# Reading the interface of a minibinder against an NTF2 domain

A tryptophan, with its broad double ring, sits in a loop of our target, a bacterial NTF2 domain protein. Just beyond it runs a strand whose backbone is available for pairing. The site also includes a leucine-rich helix ending in positive charges and a loop bearing a phenylalanine and two glutamates.

Target sequence: MGELLSIIKTGLETEQSAIAGLKEPVVSEYFQTLNAGNFTATSQLFAVDGALQPPFEEVVIGPEAIAAYLEQEARGIELQPQQAESTLLNNGCTEVEVVGKVHTPWFSVNVCWMFILSPTKEIFLVKVELLAGLQDLLQMRNNKNNKQAAEL

Starting binder sequence: QTYEEFLEELEGIPIEELAKLAIEEYEKSGHLVFDEDLSDEEKLEFAKKFVRKQKKYYRRLVRKERKKVLKKLKKLQ

Predicted starting complex, target first:
């Protein structure tokens, strides 16, 4: 799981190609329907209590709320998944970690999607993380400041 | 570092300083790349909004952690 994030940090971003390692049709359909602007179809991939967690926001629970959220917030974005890794969990769920990019009219950003799929391949959770968070930023700032004398 | 300590540090830095640092580090790292047509002022406004959104998120996380601590303390009573 952490190996995929490590690959991103070491700069495996040189080419956008076919989605390597993507084995779950429901995950492919999530990206396809969302990029097509068919947010109702996207929402129907979720379990009845399934959730979407956008980056730095509260979870959105249930297909109706998810469709409404996407109608308001997902216009004009393009998801570009690049690489995926699936793991079968002990409870019969499947975890799919996808790394790639999101393009908006103003910027592109590296993103990690974490899917939890039910045994019947409905989406229980999609957690979206940006690889551009303030936590890392402050760590970098604090490391530079550690060169100051801290004897006091 | 706890979320509360992180949030305290974050709140103590002027938003303009955070936003400028974010722009510099994002473009250097390549994790976030602005459209080449954006002006410096447009980039700064985006970065400020991005910082505010993350601050709001971490405030929510701190509130959630405080609720968990309060529930544990009530069980020990």
């Amino acid at each position: 799981m952490g190996e995929l994030l490590s690959i991103i940090k070491t700069g495996l971003e040189t080419e956008q190609s076919a989605i390597a390692g993507l084995k779950e049709p429901v995950v492919s359909e999530y990206f396809q329907t969302l990029n097509a602007g068919n947010f109702t179809a996207t929402s129907q991939l979720f379990a009845v209590d399934g959730a979407l967690q956008p980056p730095f926001e509260e979870v959105v629970i249930g297909p109706e709320a998810i469709a409404a959220y996407l109608e308001q917030e997902a216009r004009g974005i393009e998801l570009q998944p690049q690489q995926a890794e699936s793991t079968l969990l002990n409870n019969g769920c499947t975890e799919v970690e996808v790394v790639g990019k999101v393009h908006t009219p103003w910027f592109s950003v590296n993103v990690c999607w974490m899917f939890i799929l039910s045994p019947t391949k409905e989406i229980f959770l999609v957690k979206v993380e940006l690889l551009a968070g303030l936590q890392d930023l402050l760590q970098m700032r604090n490391n530079k400041n550690n060169k100051q004398a801290a004897e006091l | 570092q706890t979320y509360e300590e992180f949030l305290e540090e974050l709140e103590g830095i002027p938003i303009e300083e955070l936003a400028k640092l974010a722009i510099e580090e994002y473009e250097k790292s390549g994790h976030l790349v602005f459209d080449e047509d954006l002006s410096d002022e447009e980039k700064l406004e985006f970065a400020k909004k991005f910082v505010r959104k993350q601050k709001k998120y971490y405030r929510r996380l701190v509130r959630k952690e405080r609720k968990k601590v309060l529930k544990k303390l009530k069980k020990l009573q």

The binder has 77 residues, with three helices and a short strand. Its first two helices meet the target helix around L134–K144, its strand pairs with the target near S108, and its third helix runs past target F56–E58. All structures and binding effects here are computed predictions, and none is a laboratory measurement. Each candidate makes a few changes to the best design so far and is compared with it.

## 1. L21→E and H31→N

If the binder is given L21→E and H31→N, it is predicted to bind the target better. In the binder's second helix, L21 rests against target L137 and R141. Glutamate keeps the leucine contact and forms a salt bridge with the arginine. In the loop before the binder's strand, asparagine preserves histidine's hydrogen bonds to target N110 and adds one to the backbone of L131. Either new polar interaction could explain the gain. Both changes are carried forward.

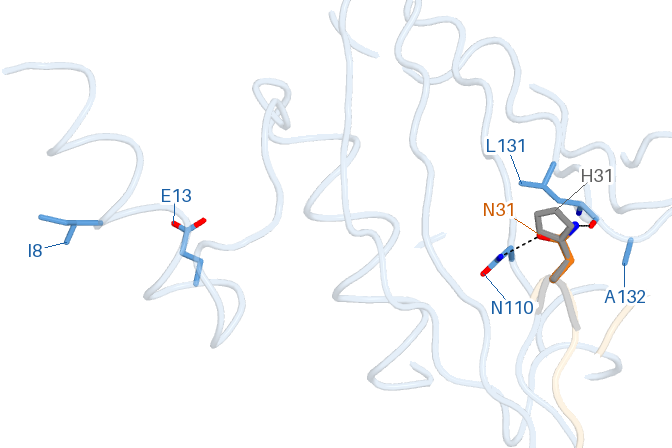
H31→N with target N110, L131 and A132, showing the old side chain in gray, the new one in orange and target residues in blue. These views use one predicted model apiece and draw its polar contacts as dashes; some don't hold up in repeat predictions, and the text doesn't count them.

## 2. F6→Y and L18→F

The F6→Y, L18→F variant is predicted to be a weaker binder than the best design so far. In the first helix, tyrosine gains a hydrogen bond to the backbone of target Q135 but gives up phenylalanine's contact with L134. In the second, F18 presses on target L134, L137, L138 and R141, where leucine hardly reaches the target. Meanwhile, binder L10 and Q54 lose interactions with target L134. The extra bulk may displace neighbors that already fit. Neither change is kept.

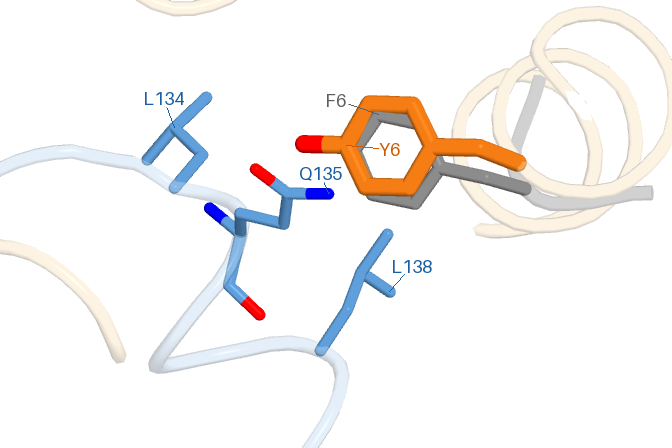
F6→Y beside target L134, Q135 and L138.

## 3. N31→Y, L44→A and Y58→F

For N31→Y, L44→A and Y58→F, the predicted call is much worse. Tyrosine at 31 keeps the backbone pairing with target N110 and touches A132, but loses asparagine's other hydrogen bonds to N110 and L131. In the third helix, F58 only grazes target Q135, which Y58 lies against, and position 44 makes no lasting contact either way. The lost polar bonds are a plausible cause, though not an isolated one. We discard the candidate.

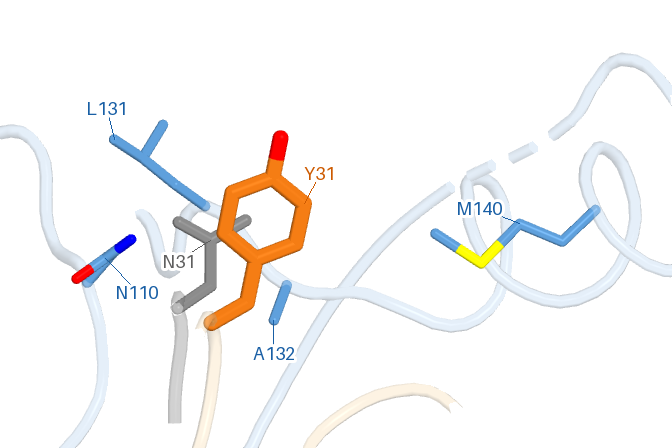
N31→Y among target N110, L131, A132 and M140.

## 4. A22→M, D37→S and F46→I

With A22→M, D37→S and F46→I, the binder is predicted to bind better. Alanine in the second helix scarcely reaches target L137, whereas the longer methionine settles against L134. In the third helix, isoleucine touches target W106 as well as F107, phenylalanine's partner. Loop position 37 stays clear of the target. Binder Y26 also trades its hydrogen bond to the target's A132 backbone for one to L137, and gains packing on L137 and M140. Better nonpolar fit is a reasonable inference, and all three changes are carried forward.

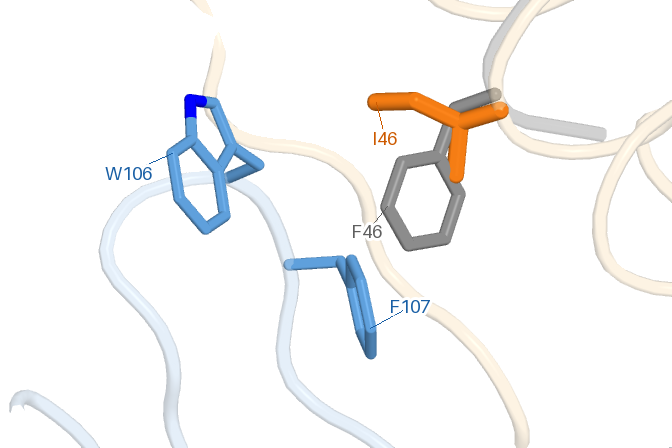
F46→I next to target W106 and F107.

## 5. F6→I and I15→T

The F6→I, I15→T variant is predicted to bind about as well as the best design so far. The smaller isoleucine at 6 retains target Q135 but no longer reaches L134 or L138. Position 15, in the second helix, has no steady partner on the target in either form. Binder L10 still covers both leucines, which may make the ring dispensable. The best design so far stands.

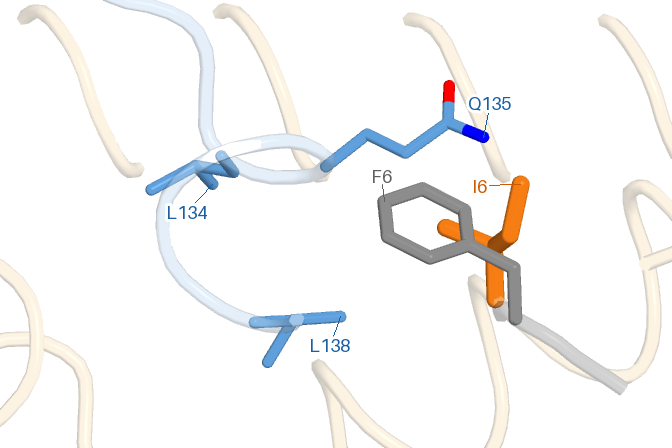
F6→I with target L134, Q135 and L138.

## 6. G30→S and L32→H

For G30→S and L32→H, the prediction is much worse binding. Loop position 30 only brushes target K101 and N110, before and after. On the binder's strand, L32 nestles against target F107 and V109, while histidine keeps only F107. Binder N31 also loses its bond to the target's L131 backbone. A polar ring probably suits this greasy patch poorly, although replacing a flexible glycine could also strain the loop. Both changes are dropped.

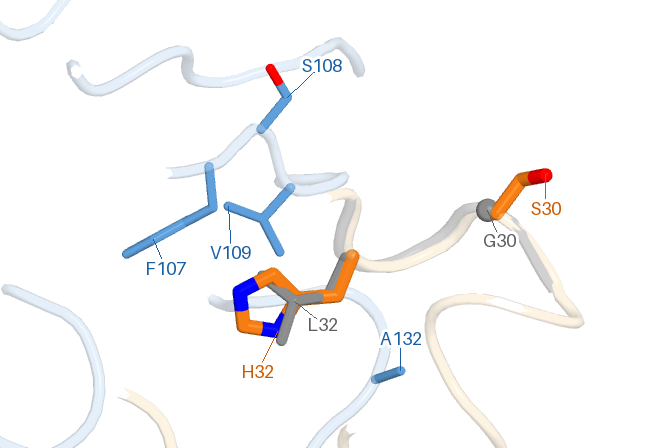
L32→H and G30→S near target F107, S108, V109 and A132.

## 7. F6→I and V33→I

Given F6→I and V33→I, the binder is expected to bind no differently. Again, I6 touches only target Q135. Strand position 33 hydrogen-bonds to target S108 backbone to backbone, which isoleucine does just as valine does. Both are β-branched residues well suited to strands. Neither change is adopted.

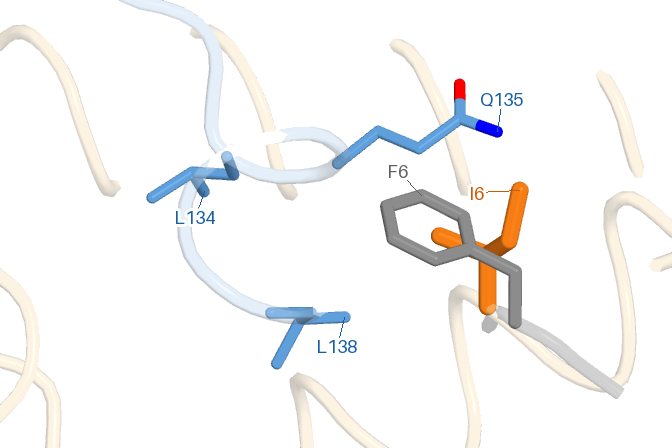
F6→I alongside target L134, Q135 and L138.

## 8. F6→I, V33→I and D35→P

The variant with F6→I, V33→I and D35→P is expected to roughly match the best design so far. Positions 6 and 33 behave as in candidate 7, so the new information concerns D35, in the loop after the strand. Proline still leans on target W106 but loses the backbone hydrogen bond to it, as you might expect of a residue with no amide hydrogen. That bond appears expendable. We keep the existing design.

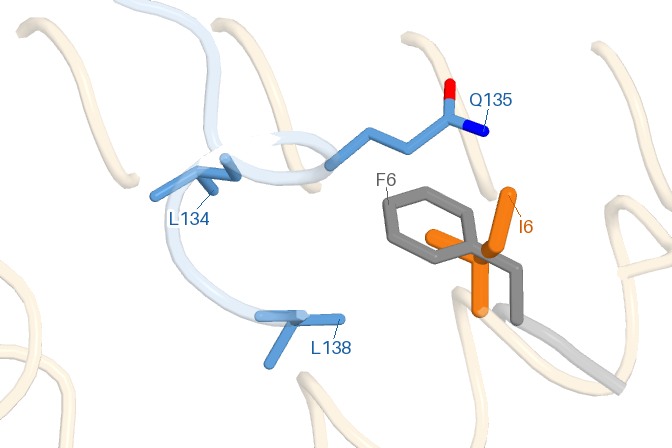
F6→I facing target L134, Q135 and L138.

## 9. I23→V and K56→R

For I23→V and K56→R, the computed call is no real difference. These positions lie in the binder's second and third helices, and neither holds a contact with the target before or after. Conservative swaps away from the interface give binding little reason to shift. They are not retained.

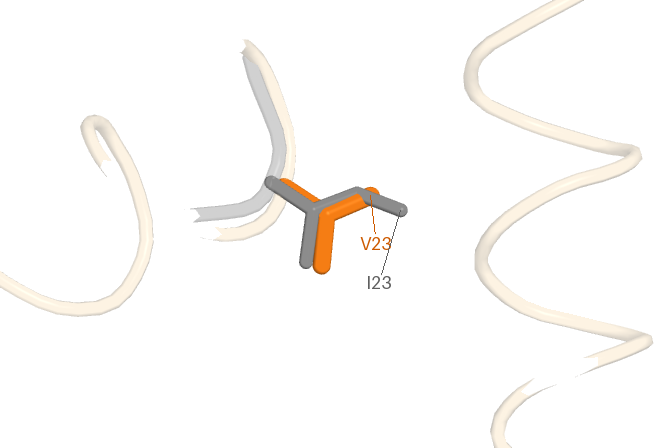
I23→V, with no target residue near enough to be drawn.

## 10. Y26→F and V33→I

If the binder takes Y26→F and V33→I, it is predicted to bind about the same. In the second helix, Y26 lies against target A132, G133, L137 and M140 and hydrogen-bonds to the backbone of G133 and L137. Phenylalanine loses those bonds and M140 but keeps the remaining packing, while I33 preserves the strand pairing. This suggests that the ring matters more than its hydroxyl. The best design so far is unchanged.

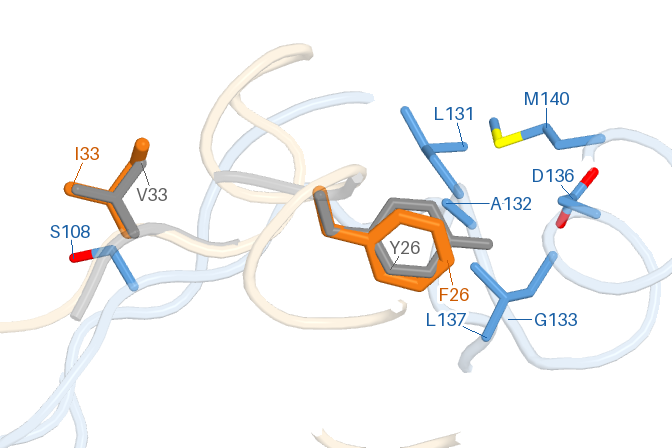
Y26→F and V33→I with target S108, A132, G133, L137 and M140.

## 11. F6→I, L10→I and V33→I

The F6→I, L10→I, V33→I variant is predicted to be level with the best design so far. It differs from candidate 7 only at position 10 in the first helix, where isoleucine covers target L134 and L138 just as leucine does. That surface seems to accept either shape. Nothing is carried forward.

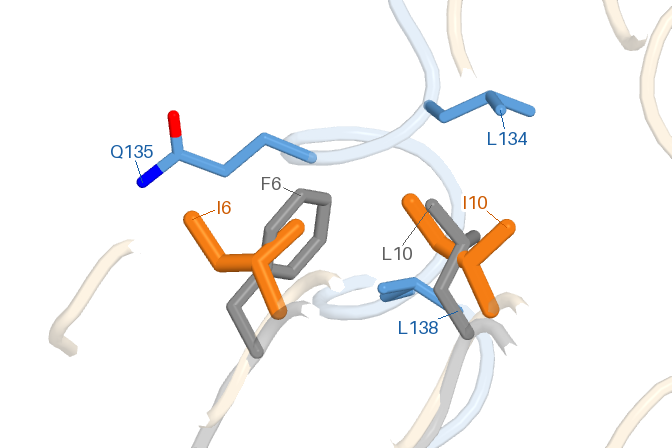
F6→I and L10→I beside target L134, Q135 and L138.

## 12. E25→P, Y26→G and R60→K

For E25→P, Y26→G and R60→K, the predicted call is far worse. Binder E25 normally touches target L137 and M140 and forms a salt bridge with K144. Both it and Y26 lose all steady contact on replacement, and binder N31 loses its hydrogen bonds. In the third helix, lysine gives up arginine's salt bridge to target E58. Proline and glycine both disfavor helices, so local distortion may compound the loss of the ring. The candidate is set aside.

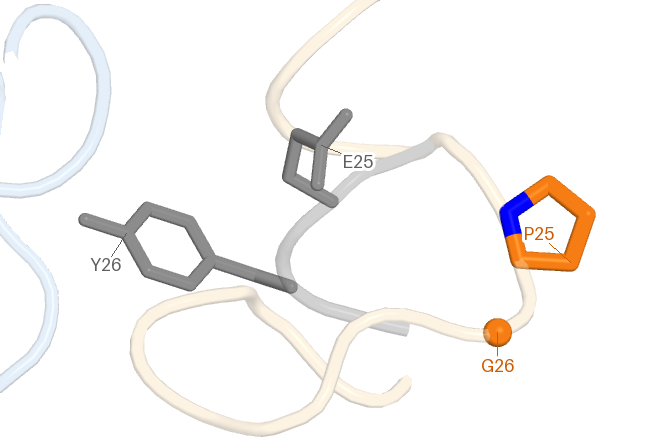
Y26→G and E25→P, with the old binder laid onto the new pose and no target residue close enough to draw.

## 13. E21→Q, E25→N and K64→Q

With E21→Q, E25→N and K64→Q, binding is expected to stay about the same. The neutral amides give up salt bridges to target R141, K144 and E58, respectively. Yet Q21 and N25 keep their contacts with target L137, and Q64, in the third helix, hydrogen-bonds to E58. These charge pairs seem to contribute little, which cautions against crediting candidate 1's gain to its salt bridge. The changes are not kept.

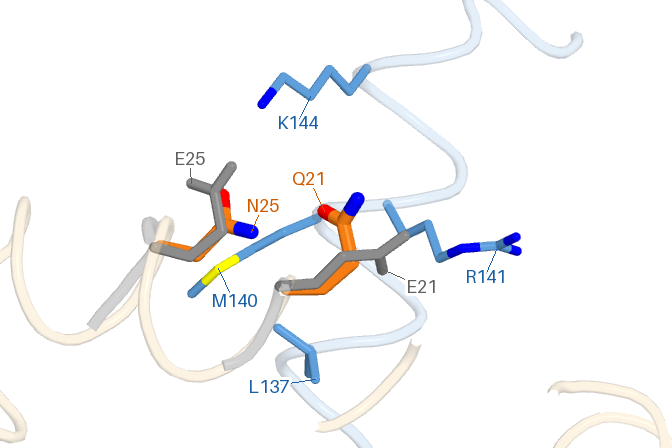
E25→N and E21→Q with target L137, M140, R141 and K144.

## 14. Y26→M, Q54→R and Y57→F

The Y26→M, Q54→R, Y57→F variant is predicted to be a much weaker binder than the best design so far. Methionine at 26 retains only target A132. In the third helix, Q54 fits against target F56, G133 and L134 and hydrogen-bonds to the backbone of A132 and L134. Arginine loses those bonds and the L134 packing, while F57 still touches target F56. Positions 26 and 54 are both plausible culprits. We discard all three changes.

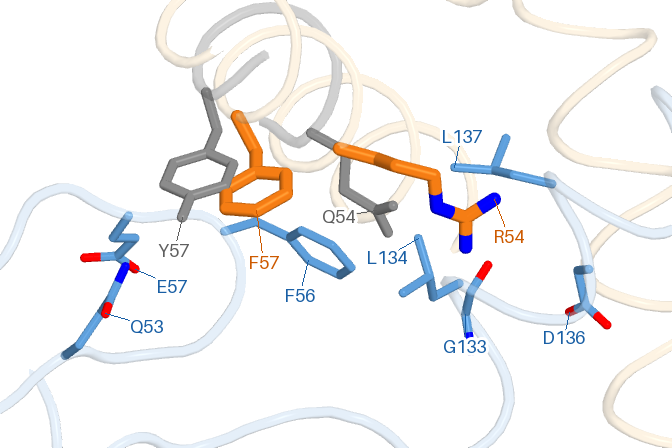
Q54→R and Y57→F near target F56, E57, G133 and L134.

## 15. L10→V and D35→P

For L10→V and D35→P, the prediction is little or no difference. The shorter valine keeps target L138 but falls short of L134, which binder F6, M22 and V51 still cover. Proline again rests on target W106 without the backbone bond. Both spots seem forgiving, and the best design so far stays.

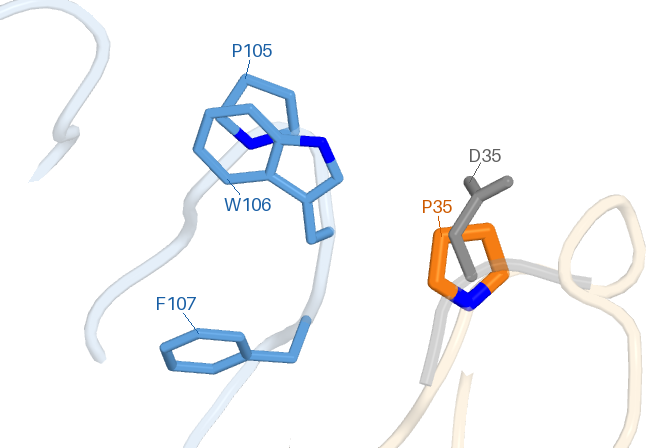
D35→P beside target P105, W106 and F107.

## 16. L32→K, Q54→E and Y57→E

Given L32→K, Q54→E and Y57→E, the binder is predicted to bind far worse. No reliable bound arrangement emerges, so we can reason only from the old contacts. Lysine puts a charge where leucine meets target F107 and V109. The new glutamates replace residues that touch target F56, near the target's own acidic E57 and E58. Charge burial and repulsion are both possible explanations. None of the changes is kept.

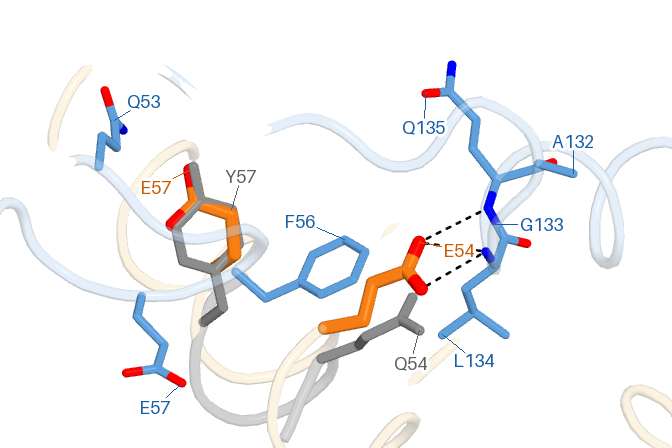
Q54→E and Y57→E with target F56, E57, A132, G133 and L134.

## 17. E9→V, Q54→I and Y57→M

The E9→V, Q54→I, Y57→M variant is expected to be weaker than the best design so far. In the first helix, valine touches target R141 but loses glutamate's packing on L138 and hydrogen bond to N142. I54 and M57 both still meet target F56, but isoleucine cannot make glutamine's bonds to the target backbone. Binder F6 and L10 also slip off target L134, suggesting a looser hold on that helix. The candidate is dropped.

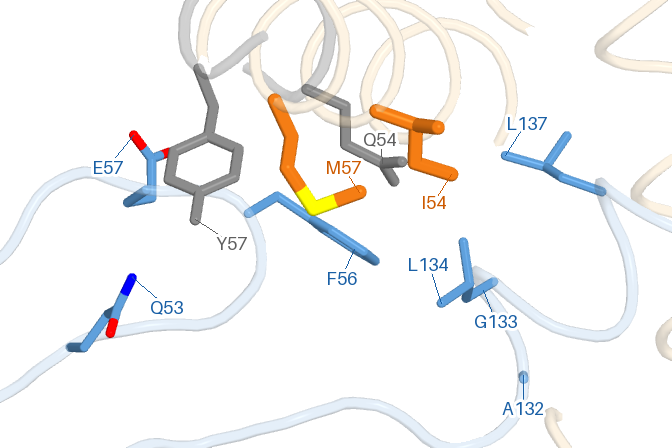
Q54→I and Y57→M among target F56, A132, G133 and L134.

## 18. E25→L and K53→M

For E25→L and K53→M, the computed call is about the same. Leucine keeps the packing on target L137 and M140 without the salt bridge to K144. In the third helix, methionine stays against target F56 but loses lysine's salt bridge to E57. As in candidate 13, charge seems optional where packing survives. Neither change is adopted.

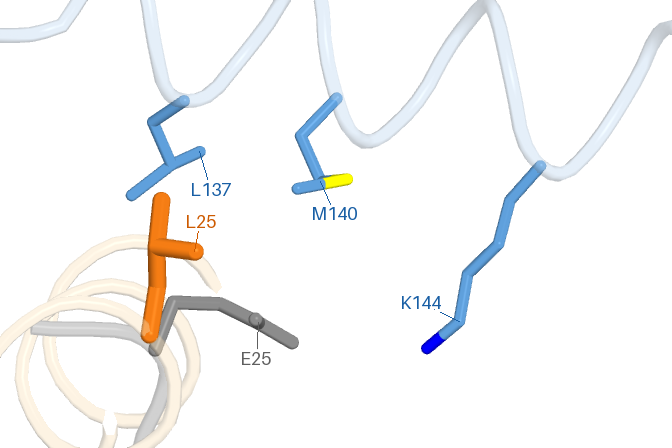
E25→L with target L137, M140 and K144.

## 19. E9→W and F34→S

If the binder is given E9→W and F34→S, it is expected to bind much worse. The bound arrangement is too uncertain to read new contacts from. Bulky tryptophan replaces the glutamate that meets target L138 and N142, and serine removes the ring on the binder's strand that touches target F107. Crowding or lost hydrophobic support could be responsible. Both changes are discarded.

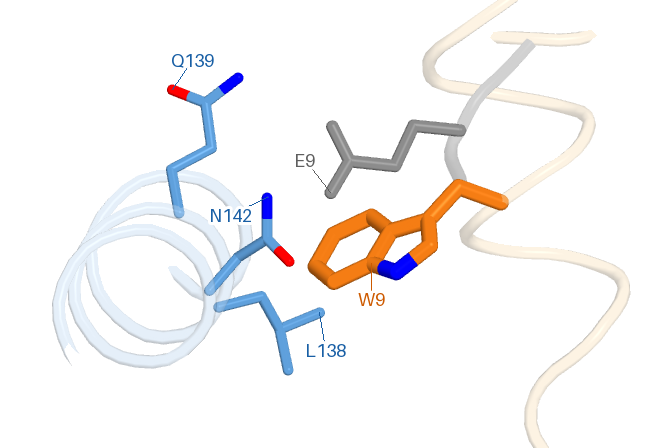
E9→W near target L138, Q139 and N142.

## What this target wants from a binder

The best design overall is candidate 4, which carries L21→E, A22→M, H31→N, D37→S and F46→I and is predicted to bind far better than the starting design.

Final binder sequence: QTYEEFLEELEGIPIEELAKEMIEEYEKSGNLVFDESLSDEEKLEIAKKFVRKQKKYYRRLVRKERKKVLKKLKKLQ

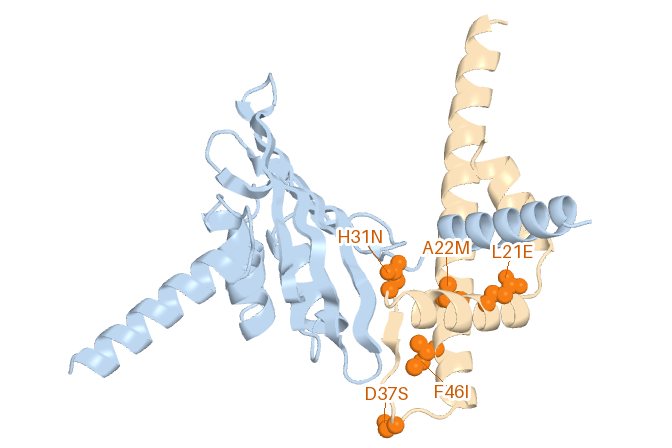
The whole final complex, with the target in pale blue, the binder in pale orange and side chains that differ from the start as orange spheres.

The predictions favor a binder that pairs its backbone with target S108 and N110 and surrounds that pairing with nonpolar side chains. Binder L32, F34 and I46 cover target F107, with L32 extending to V109 and I46 to W106. Against the target helix, they favor an aromatic ring at binder position 26, either tyrosine or phenylalanine, and hydrophobic cover for L134 from residues such as M22.

They also favor compact amides where the target offers backbone partners: binder N31 beside target N110 and L131, and Q54 beside A132 and L134. These assignments are inferences, since changes come in groups and Q54 never changes without Y57.

There is modelled latitude for isoleucine at binder positions 6 and 33, isoleucine or valine at 10, and proline at 35. The salt bridges at 21, 25, 53 and 64 also appear replaceable. The predictions argue against polar or charged residues at 32 and 34, losing the ring at 26, helix-breaking residues at 25 and 26, replacing the amides at 31 and 54, and crowding the target helix with larger rings.